Target, the PepSY1 and PepSY2 domain-containing bacterial sporulation protein YpeB: MIGGHVVWYLYNREVGNLTIDINKAKQIGKDFLKSRGYPNMKESYYLETHGVATINYAYTEDGITYYTDLIKVKVALDNGEVVGFEGNGYLMNHAERNLGQPKLTEAEARQKVLRGENIKSSGLALIPTDYGTEILCYEFVGKLSGKDFLVYINANTGVEEQVLMIINSEEGTLTM

Starting binder, a nanobody numbered sequentially along its chain: EVQLVESGGGLVQAGGSLRLSCVASGITSRSLSQAWYRQPPGNERDWVATIIIGFTEYADSVKGRFTVSRDNAKNTLYLQMNSLEPEDTATYYCWDSFDDIWGQGTLVTVSS

Predicted starting complex, target first:
């Protein structure tokens, strides 16, 4: 029952010596979500501040990542304690959807990507718009000059919806 | 070449509000501005807020008071700053992750 769940939780404490790497933190957060009734969640962007990893988890189903349906989990990197939870995005937006078949194939969408030869992986993703609607996209992940880049190509129109480059070197930079 | 120009800074009393804008020029089809940073006087640049694909994230010190948003049609990134405190005094910068480009900054001064 969605309506009875804790929507958010935050426990501020000082963080001691760091012993938990980000991959272990991601697994801790995923296990926490499974135990709280959210089993179909895939880790996505994360940030690390003051010894706490804030990890975003997106709902997945049938090979589609739903960036509309997010849960954030904060994991303290000193001992792996879950110190934060924000479930509002998932609880407000999660619904059964009928997305239909993409009009473009992955190959057709790939042709729209600048630097397409550097693509390392792809998949389907549902992303929100500035106007509160949802767009089915191919998400292409690649690497250029040591940095990850992401391109979202509208799966029905071929329009490039968003492009970004991820930098891992600064606190507050979102990382995948 | 893409350039970022911040505006909307100024002097405001504690408890007040400001709205910052970051306009990208040299326009491409790409989404260009992703984050706000600030540099308090005499200190290092600190992350403030990020927006990607409608996903938003905030530094703990501003969460609940600041809102980042984007208007893709205008290639403009916004930062709505409410309940301002003297500790928010800084030069505010927008940042584009794709080209790793910073704006020139806009100064915000919050008086007590």
């Amino acid at each position: 029952m969605i309506g009875g769940h804790v929507v958010w939780y935050l426990y501020n404490r000082e963080v001691g010596n760091l012993t938990i790497d980000i991959n272990k933190a991601k697994q801790i957060g995923k296990d926490f979500l499974k135990s709280r009734g959210y089993p179909n969640m895939k880790e996505s962007y994360y940030l690390e501040t003051h010894g706490v990893a804030t990890i975003n988890y997106a709902y997945t189903e049938d090979g589609i990542t739903y960036y509309t349906d997010l849960i954030k989990v904060k994991v303290a990197l000193d001992n792996g304690e879950v110190v934060g939870f924000e479930g509002n995005g998932y609880l407000m937006n999660h619904a059964e959807r009928n997305l239909g078949q993409p009009k473009l194939t992955e190959a057709e969408a790939r042709q729209k990507v600048l630097r397409g030869e550097n693509i390392k992986s792809s998949g389907l993703a549902l992303i929100p718009t500035d106007y509160g609607t949802e767009i089915l996209c191919y998400e292409f992940v690649g690497k250029l000059s040591g940095k990850d880049f992401l391109v979202y190509i509208n799966a029905n129109t071929g329009v490039e919806e968003q492009v970004l480059m991820i930098i891992n070197s600064e606190e507050g930079t979102l990382t995948m | 070449e893409v350039q970022l120009v911040e505006s909307g800074g100024g002097l405001v009393q504690a408890g007040g509000s400001l709205r910052l804008s970051c306009v990208a020029s040299g326009i491409t089809s790409r989404s260009l501005s992703q984050a706000w940073y600030r540099q308090p006087p005499g200190n290092e640049r600190d992350w403030v807020a990020t927006i990607i694909i409608g996903f938003t994230e905030y530094a703990d010190s501003v969460k609940g008071r600041f809102t980042v948003s984007r208007d893709n049609a205008k290639n403009t990134l916004y930062l709505q700053m409410n309940s301002l405190e003297p500790e928010d005094t800084a030069t505010y910068y927008c940042w584009d992750s794709f080209d790793d480009i910073w704006g020139q900054g806009t100064l915000v001064t919050v008086s007590s």

The site was mostly a surface of target strands. The binder's CDR2 lay across target Y45, N56, L70, I127 and Y152, with a salt bridge from binder E57 to target K72, while CDR1 and CDR3 met the target stretch from Q162 to I167. All structures and binding outcomes here were computed, not measured.

## Design 1: S29I

Binder S29, in CDR1, only grazed target E160. The verdict on S29I was a predicted loss. The variant could not be placed reliably, so contacts offered no explanation, and the starting binder remained the current lead.

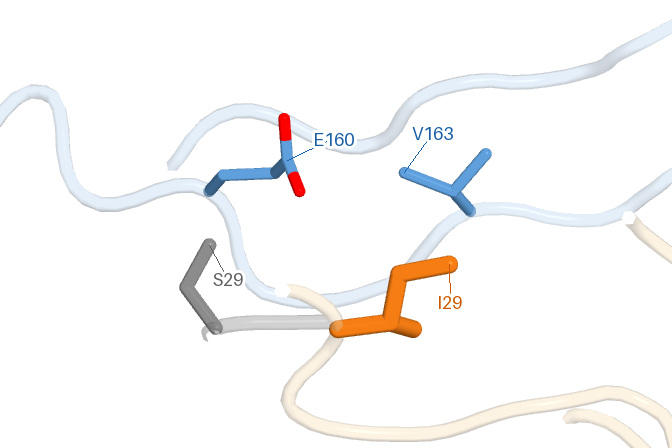
S29I near target E160 and V163, with the old side chain gray, the new one orange and target residues blue. Throughout, dashed lines are the polar contacts of just the one model drawn; some don't hold up in repeat predictions, and the text doesn't count them.

## Design 2: L32A + G54F

Binder L32, in CDR1, had no steady contact, and G54, in CDR2, just brushed target P128. The pair made for a better predicted binder and became the current lead.

The pose shifted. F54 lay against target Y67, I127, P128 and Y152, while A32 touched target I166. Binder A32 and R30 both formed backbone hydrogen bonds with target M165, though contacts with target L47, Q162 and V163 were lost. The ring probably covered a hydrophobic patch that glycine had left bare, and alanine may have let CDR1 approach the strand, but their contributions were not separated.

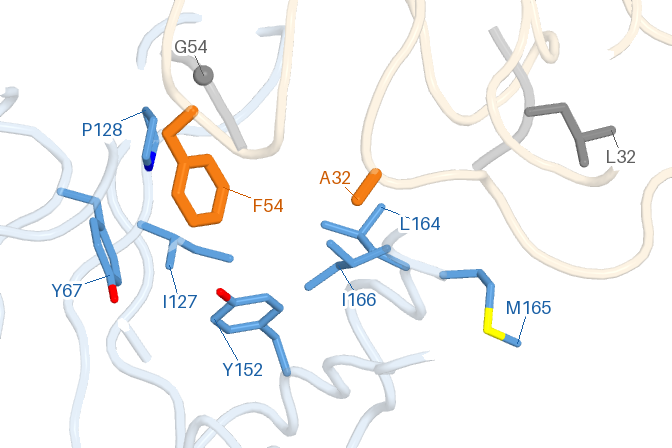
G54F and L32A by target Y67, Y152, M165 and I166, with the old binder laid onto the new pose.

## Design 3: S33D + I52N

Binder S33 had no stable partner, and I52 rested on target Y45. This variant was predicted to be much weaker than the current lead. No dependable pose emerged. A polar amide may have suited the face of Y45 poorly, or the new charge may have been costly.

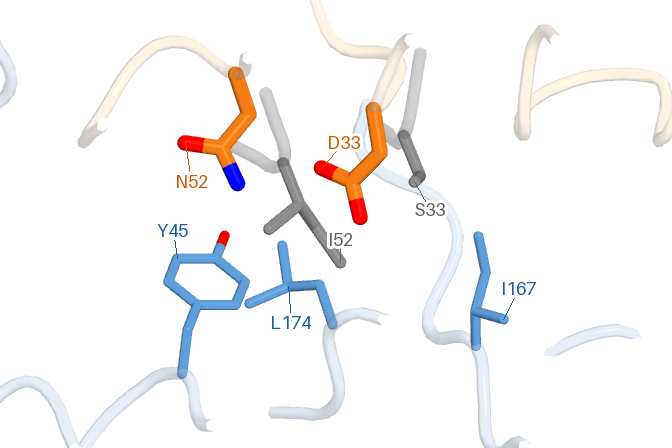
S33D and I52N with target Y45, I167 and L174.

## Design 4: S33R + F54L

Binder S33 was unengaged, while F54 covered target Y67, I127, P128 and Y152. Following these changes, the modelled complex was less stable. R33 only skimmed target L47 and E170, and L54 no longer reached P128. Leucine probably covered the patch less fully, though arginine could have shared the blame.

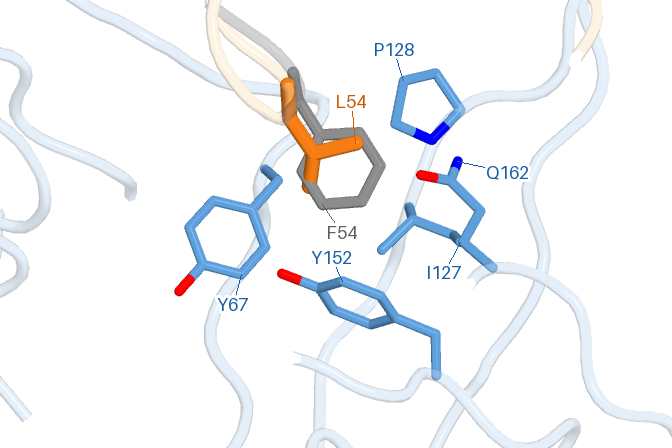
F54L among target Y67, I127, P128 and Y152.

## Design 5: I53L + F98L

Binder I53 touched target L150, L164 and L174, and F98, in CDR3, touched target M165. Together the changes helped predicted binding, and both entered the current lead. L53 traded L174 for target Y152, while L98 kept M165 and added target I167. Both positions stayed hydrophobic, so the gain plausibly came from better shape matching at either or both.

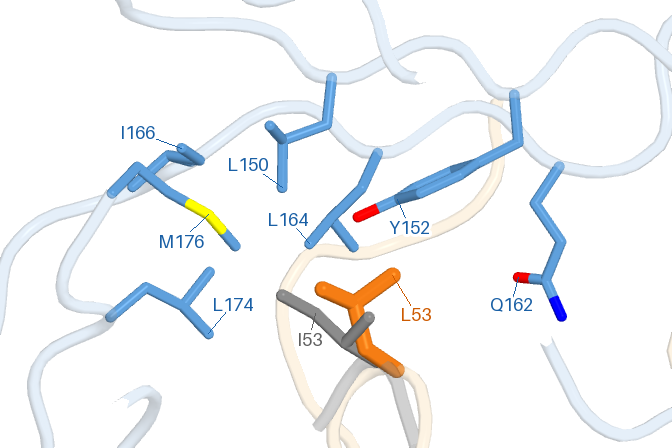
I53L with target L150, Y152, L164 and L174.

## Design 6: T50S + L53F

Binder T50 brushed target Y45, and L53 sat against target L150, Y152 and L164. The prediction came out as a loss. S50 made no steady contact, while F53 kept leucine's partners and added target Y67 and L174. Touching more residues need not mean fitting better: the ring may have been crowded, or threonine's methyl group may have mattered.

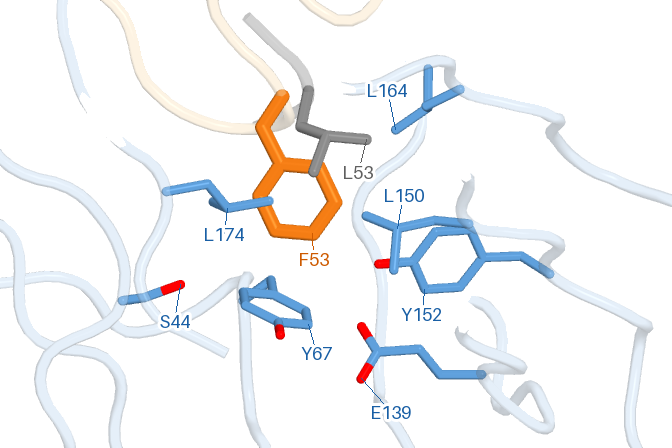
L53F among target Y67, L150, Y152, L164 and L174.

## Design 7: F55I + E57D

Binder F55 spanned target S44, Y45, N56, Y67, L70 and L174. Binder E57 touched target L47, hydrogen-bonded to N56 and formed a salt bridge with K72. The changes made for a far worse predicted binder.

I55 retained only Y45 and N56. D57 still touched K72 but lost the salt bridge and hydrogen bond. Both replacements kept the general chemistry with less reach, which probably explained the loss.

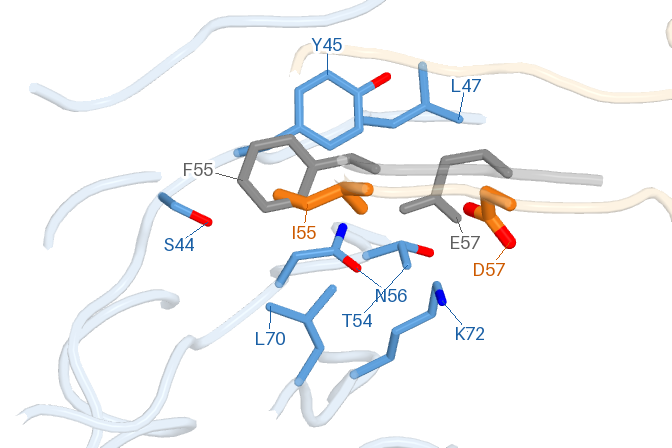
F55I and E57D with target Y45, N56, L70 and K72.

## Design 8: A32L + I52M

Binder A32 touched target I166, and I52 touched target Y45 and L174. The resulting variant was the weaker binder in the model. M52 kept the same partners, and L32 touched I166 and L174 while bonding to the backbone of target M165. These contacts did not account for the decline.

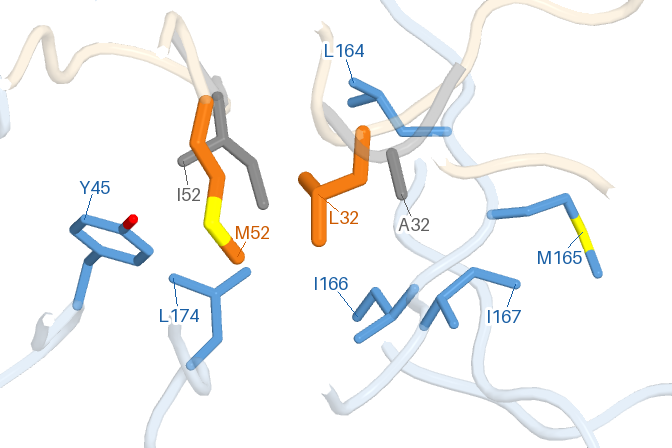
A32L and I52M with target Y45, M165, I166 and L174.

## Design 9: F55P + T56V

Binder F55 covered the surface around target Y45, N56 and L70, and T56 made a backbone hydrogen bond to target K72. With both replaced, the complex was predicted to be far less stable. Its placement was uncertain. Proline removed the ring and restricted the backbone, which may have distorted CDR2, although valine's part was unknown.

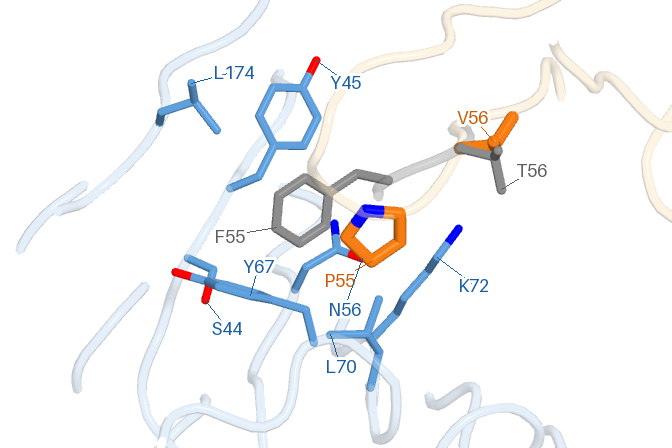
F55P and T56V near target Y45, N56 and K72, with the variant laid onto the earlier design's pose.

## Design 10: F54L

Binder F54 lay on target Y67, I127, P128 and Y152, and this time it was changed alone. Leucine badly hurt predicted binding, leaving no trustworthy pose. Hydrophobicity alone was apparently insufficient here, perhaps because a flat ring fitted better against the proline and tyrosines.

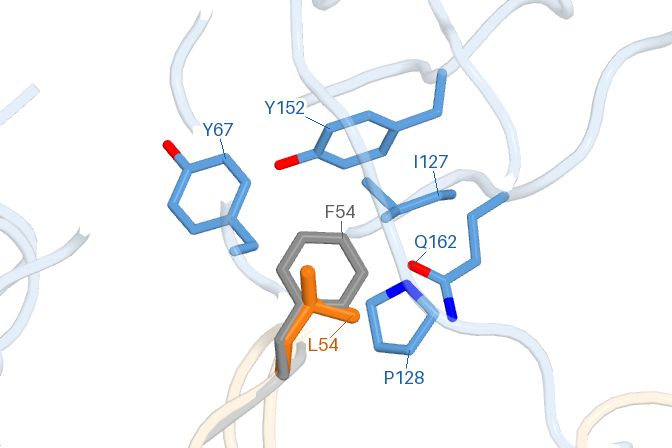
F54L beside target Y67, I127, P128 and Y152.

## Design 11: A32G + F54Y

Binder A32 contacted target I166, and F54 occupied the patch around target P128. The computed verdict was a loss. Y54 kept all of phenylalanine's partners and added a hydrogen bond to target Q162. G32 lost I166 and only grazed target L164, and binder N72 lost its backbone hydrogen bond to target D130. Removing alanine's methyl may have loosened CDR1, or the new hydroxyl may not have repaid the cost of shedding water.

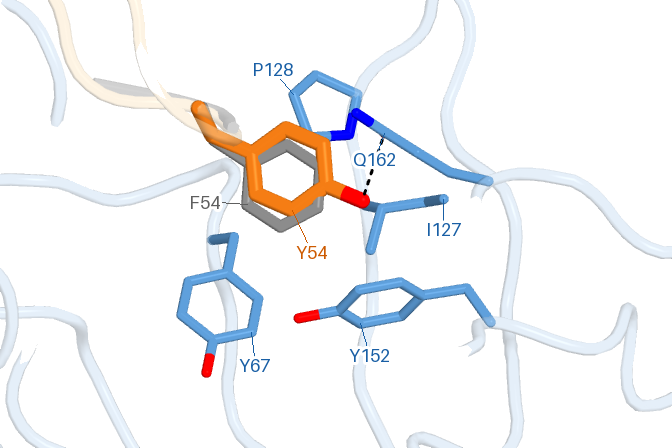
F54Y with target Y67, P128, Y152 and Q162.

## Design 12: R30K + F54I

Binder R30 hydrogen-bonded to the backbone of target E161, while F54 rested on the P128 patch. These changes gave a much worse predicted binder, with no reliable pose. Losing the ring was a likely cause, given F54L, but lysine also offered fewer hydrogen-bonding options than arginine.

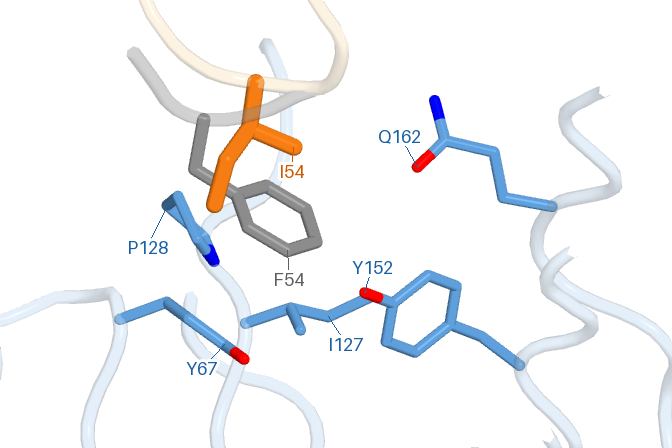
F54I near target Y67, I127, P128 and Y152.

## Design 13: A32G + F54T

Binder A32 met target I166, and F54 met target Y67, I127, P128 and Y152. The variant was expected to bind far more weakly than the current lead, and could not be positioned with confidence. The same glycine had been less damaging alongside Y54, suggesting that small, polar threonine was a poor substitute for a ring.

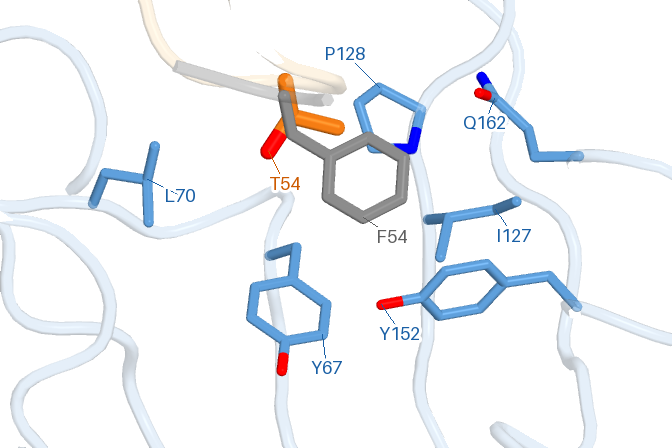
F54T near target Y67, P128 and Y152, with the variant laid onto the earlier design's pose.

## Design 14: L53G

Binder L53 nestled against target L150, Y152 and L164. After L53G, the modelled complex was less stable. Glycine kept only a faint contact with L164, probably leaving a hydrophobic hollow unfilled and the loop more flexible.

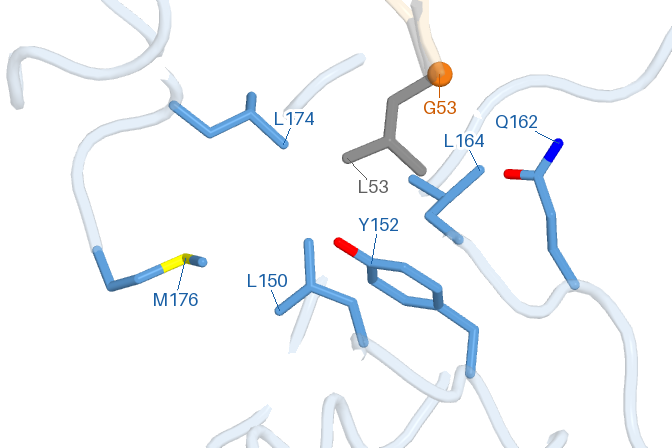
L53G with target L150, Y152 and L164.

## Design 15: D99Y

Binder D99, in CDR3, had no steady contact with the target. Tyrosine helped predicted binding and was carried into the current lead. Y99 had no steady contact either, but new ones appeared elsewhere: binder S29 with target M165, binder I52 with target I166, and a hydrogen bond from binder N72 to target Q162. The effect was presumably indirect, through loop shape or the removal of a negative charge.

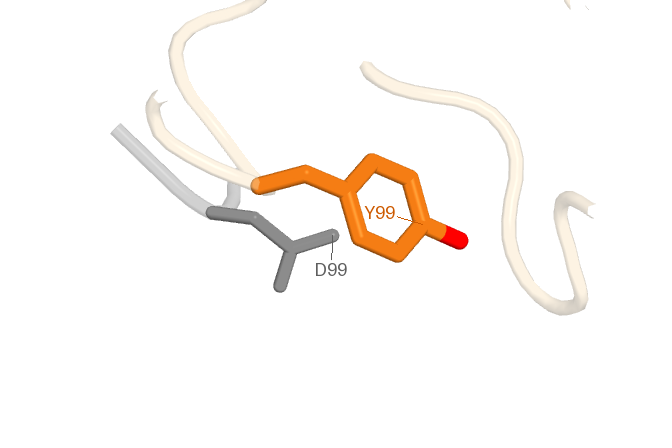
D99Y, with no target residue close enough to be drawn.

## Design 16: F55L + L98M

Binder F55 touched target S44, Y45, N56, Y67 and L70, and L98 touched target K147, M165 and I167. The predicted result was a large loss. L55 gave up S44 and Y67, M98 kept only M165, and the binder's S29 and I52 contacts gained in design 15 disappeared. Both replacements were hydrophobic, so poorer shape was the likelier problem.

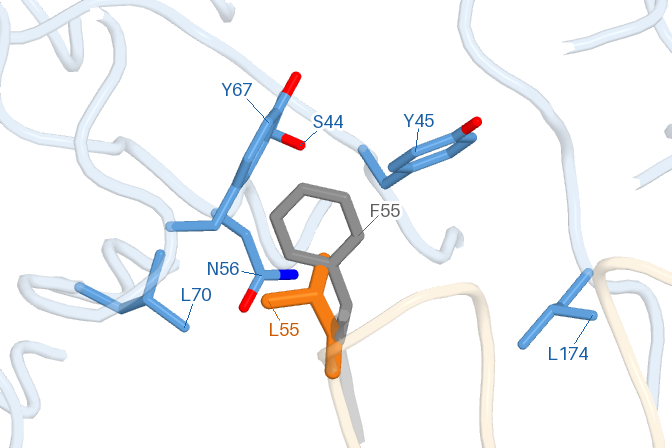
F55L among target S44, Y45, N56, Y67 and L70.

## Design 17: S31L + L53M

Binder S31 lightly touched target L164 and M165, and L53 lay against target L150 and Y152. The pair made for a far worse binder in the model. M53 reached target Y67, L150, L164 and L174 but left Y152, while L31 only grazed L164. Binder R30 and A32 both lost their backbone hydrogen bonds to M165, suggesting that one or both changes had pushed CDR1 out of line with the strand.

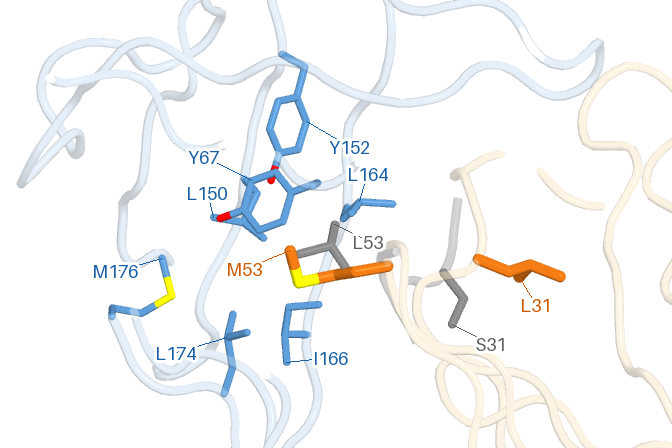
L53M and S31L with target Y67, L150, Y152 and L164.

## Design 18: S31G + L53N

Binder S31 again began at the edge of target L164 and M165, with L53 on target L150 and Y152. This variant was predicted to be much the weaker binder. G31 kept serine's faint contacts. N53 hydrogen-bonded to Y152 and touched L164 but lost L150. A hydrogen bond probably could not compensate for putting an amide among leucines, though glycine may also have loosened CDR1.

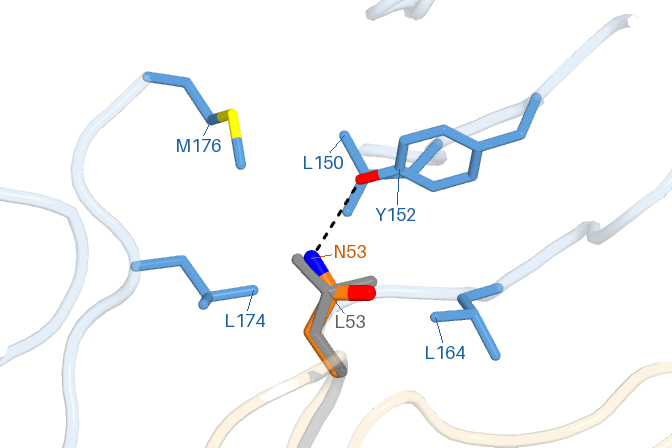
L53N with target L150, Y152 and L164.

## What the target wanted

The best design overall was design 15, carrying L32A + I53L + G54F + F98L + D99Y. It was predicted to bind far better than the start, with moderate confidence in the interface.

Final sequence: EVQLVESGGGLVQAGGSLRLSCVASGITSRSASQAWYRQPPGNERDWVATIILFFTEYADSVKGRFTVSRDNAKNTLYLQMNSLEPEDTATYYCWDSLYDIWGQGTLVTVSS

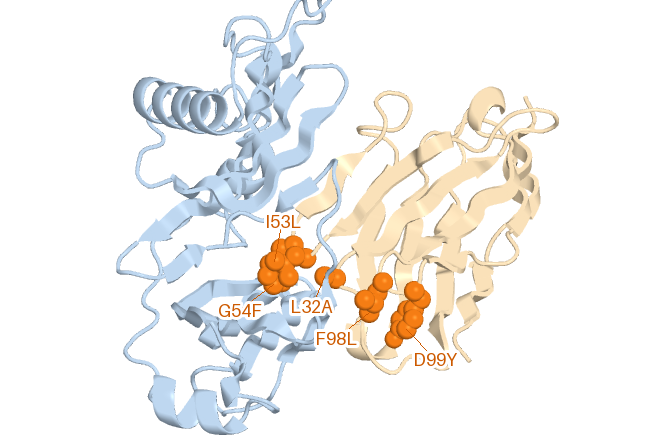
The whole final complex, target pale blue and binder pale orange, with side chains that differ from the start as orange spheres.

The predictions favored a hydrophobic CDR2 at the center of the interface: I52 on target Y45, L53 against target L150 and Y152, F54 on target Y67, I127, P128 and Y152, and F55 across target Y45, N56 and L70. Beside them, long, acidic E57 reached target N56.

They also favored a small alanine at binder position 32, with the backbones of binder residues 30 and 32 bonded to target M165. In CDR3 they preferred leucine at 98, against target M165 and I167, and tyrosine at 99, outside the contact surface.

The predictions argued against non-aromatic residues at 54 or 55, glycine or a polar side chain at 53, and changes that disturbed the backbone pairing with M165. Most changes came in pairs, so the firmest single-position evidence was for L53 over glycine, F54 over leucine and Y99 over aspartate.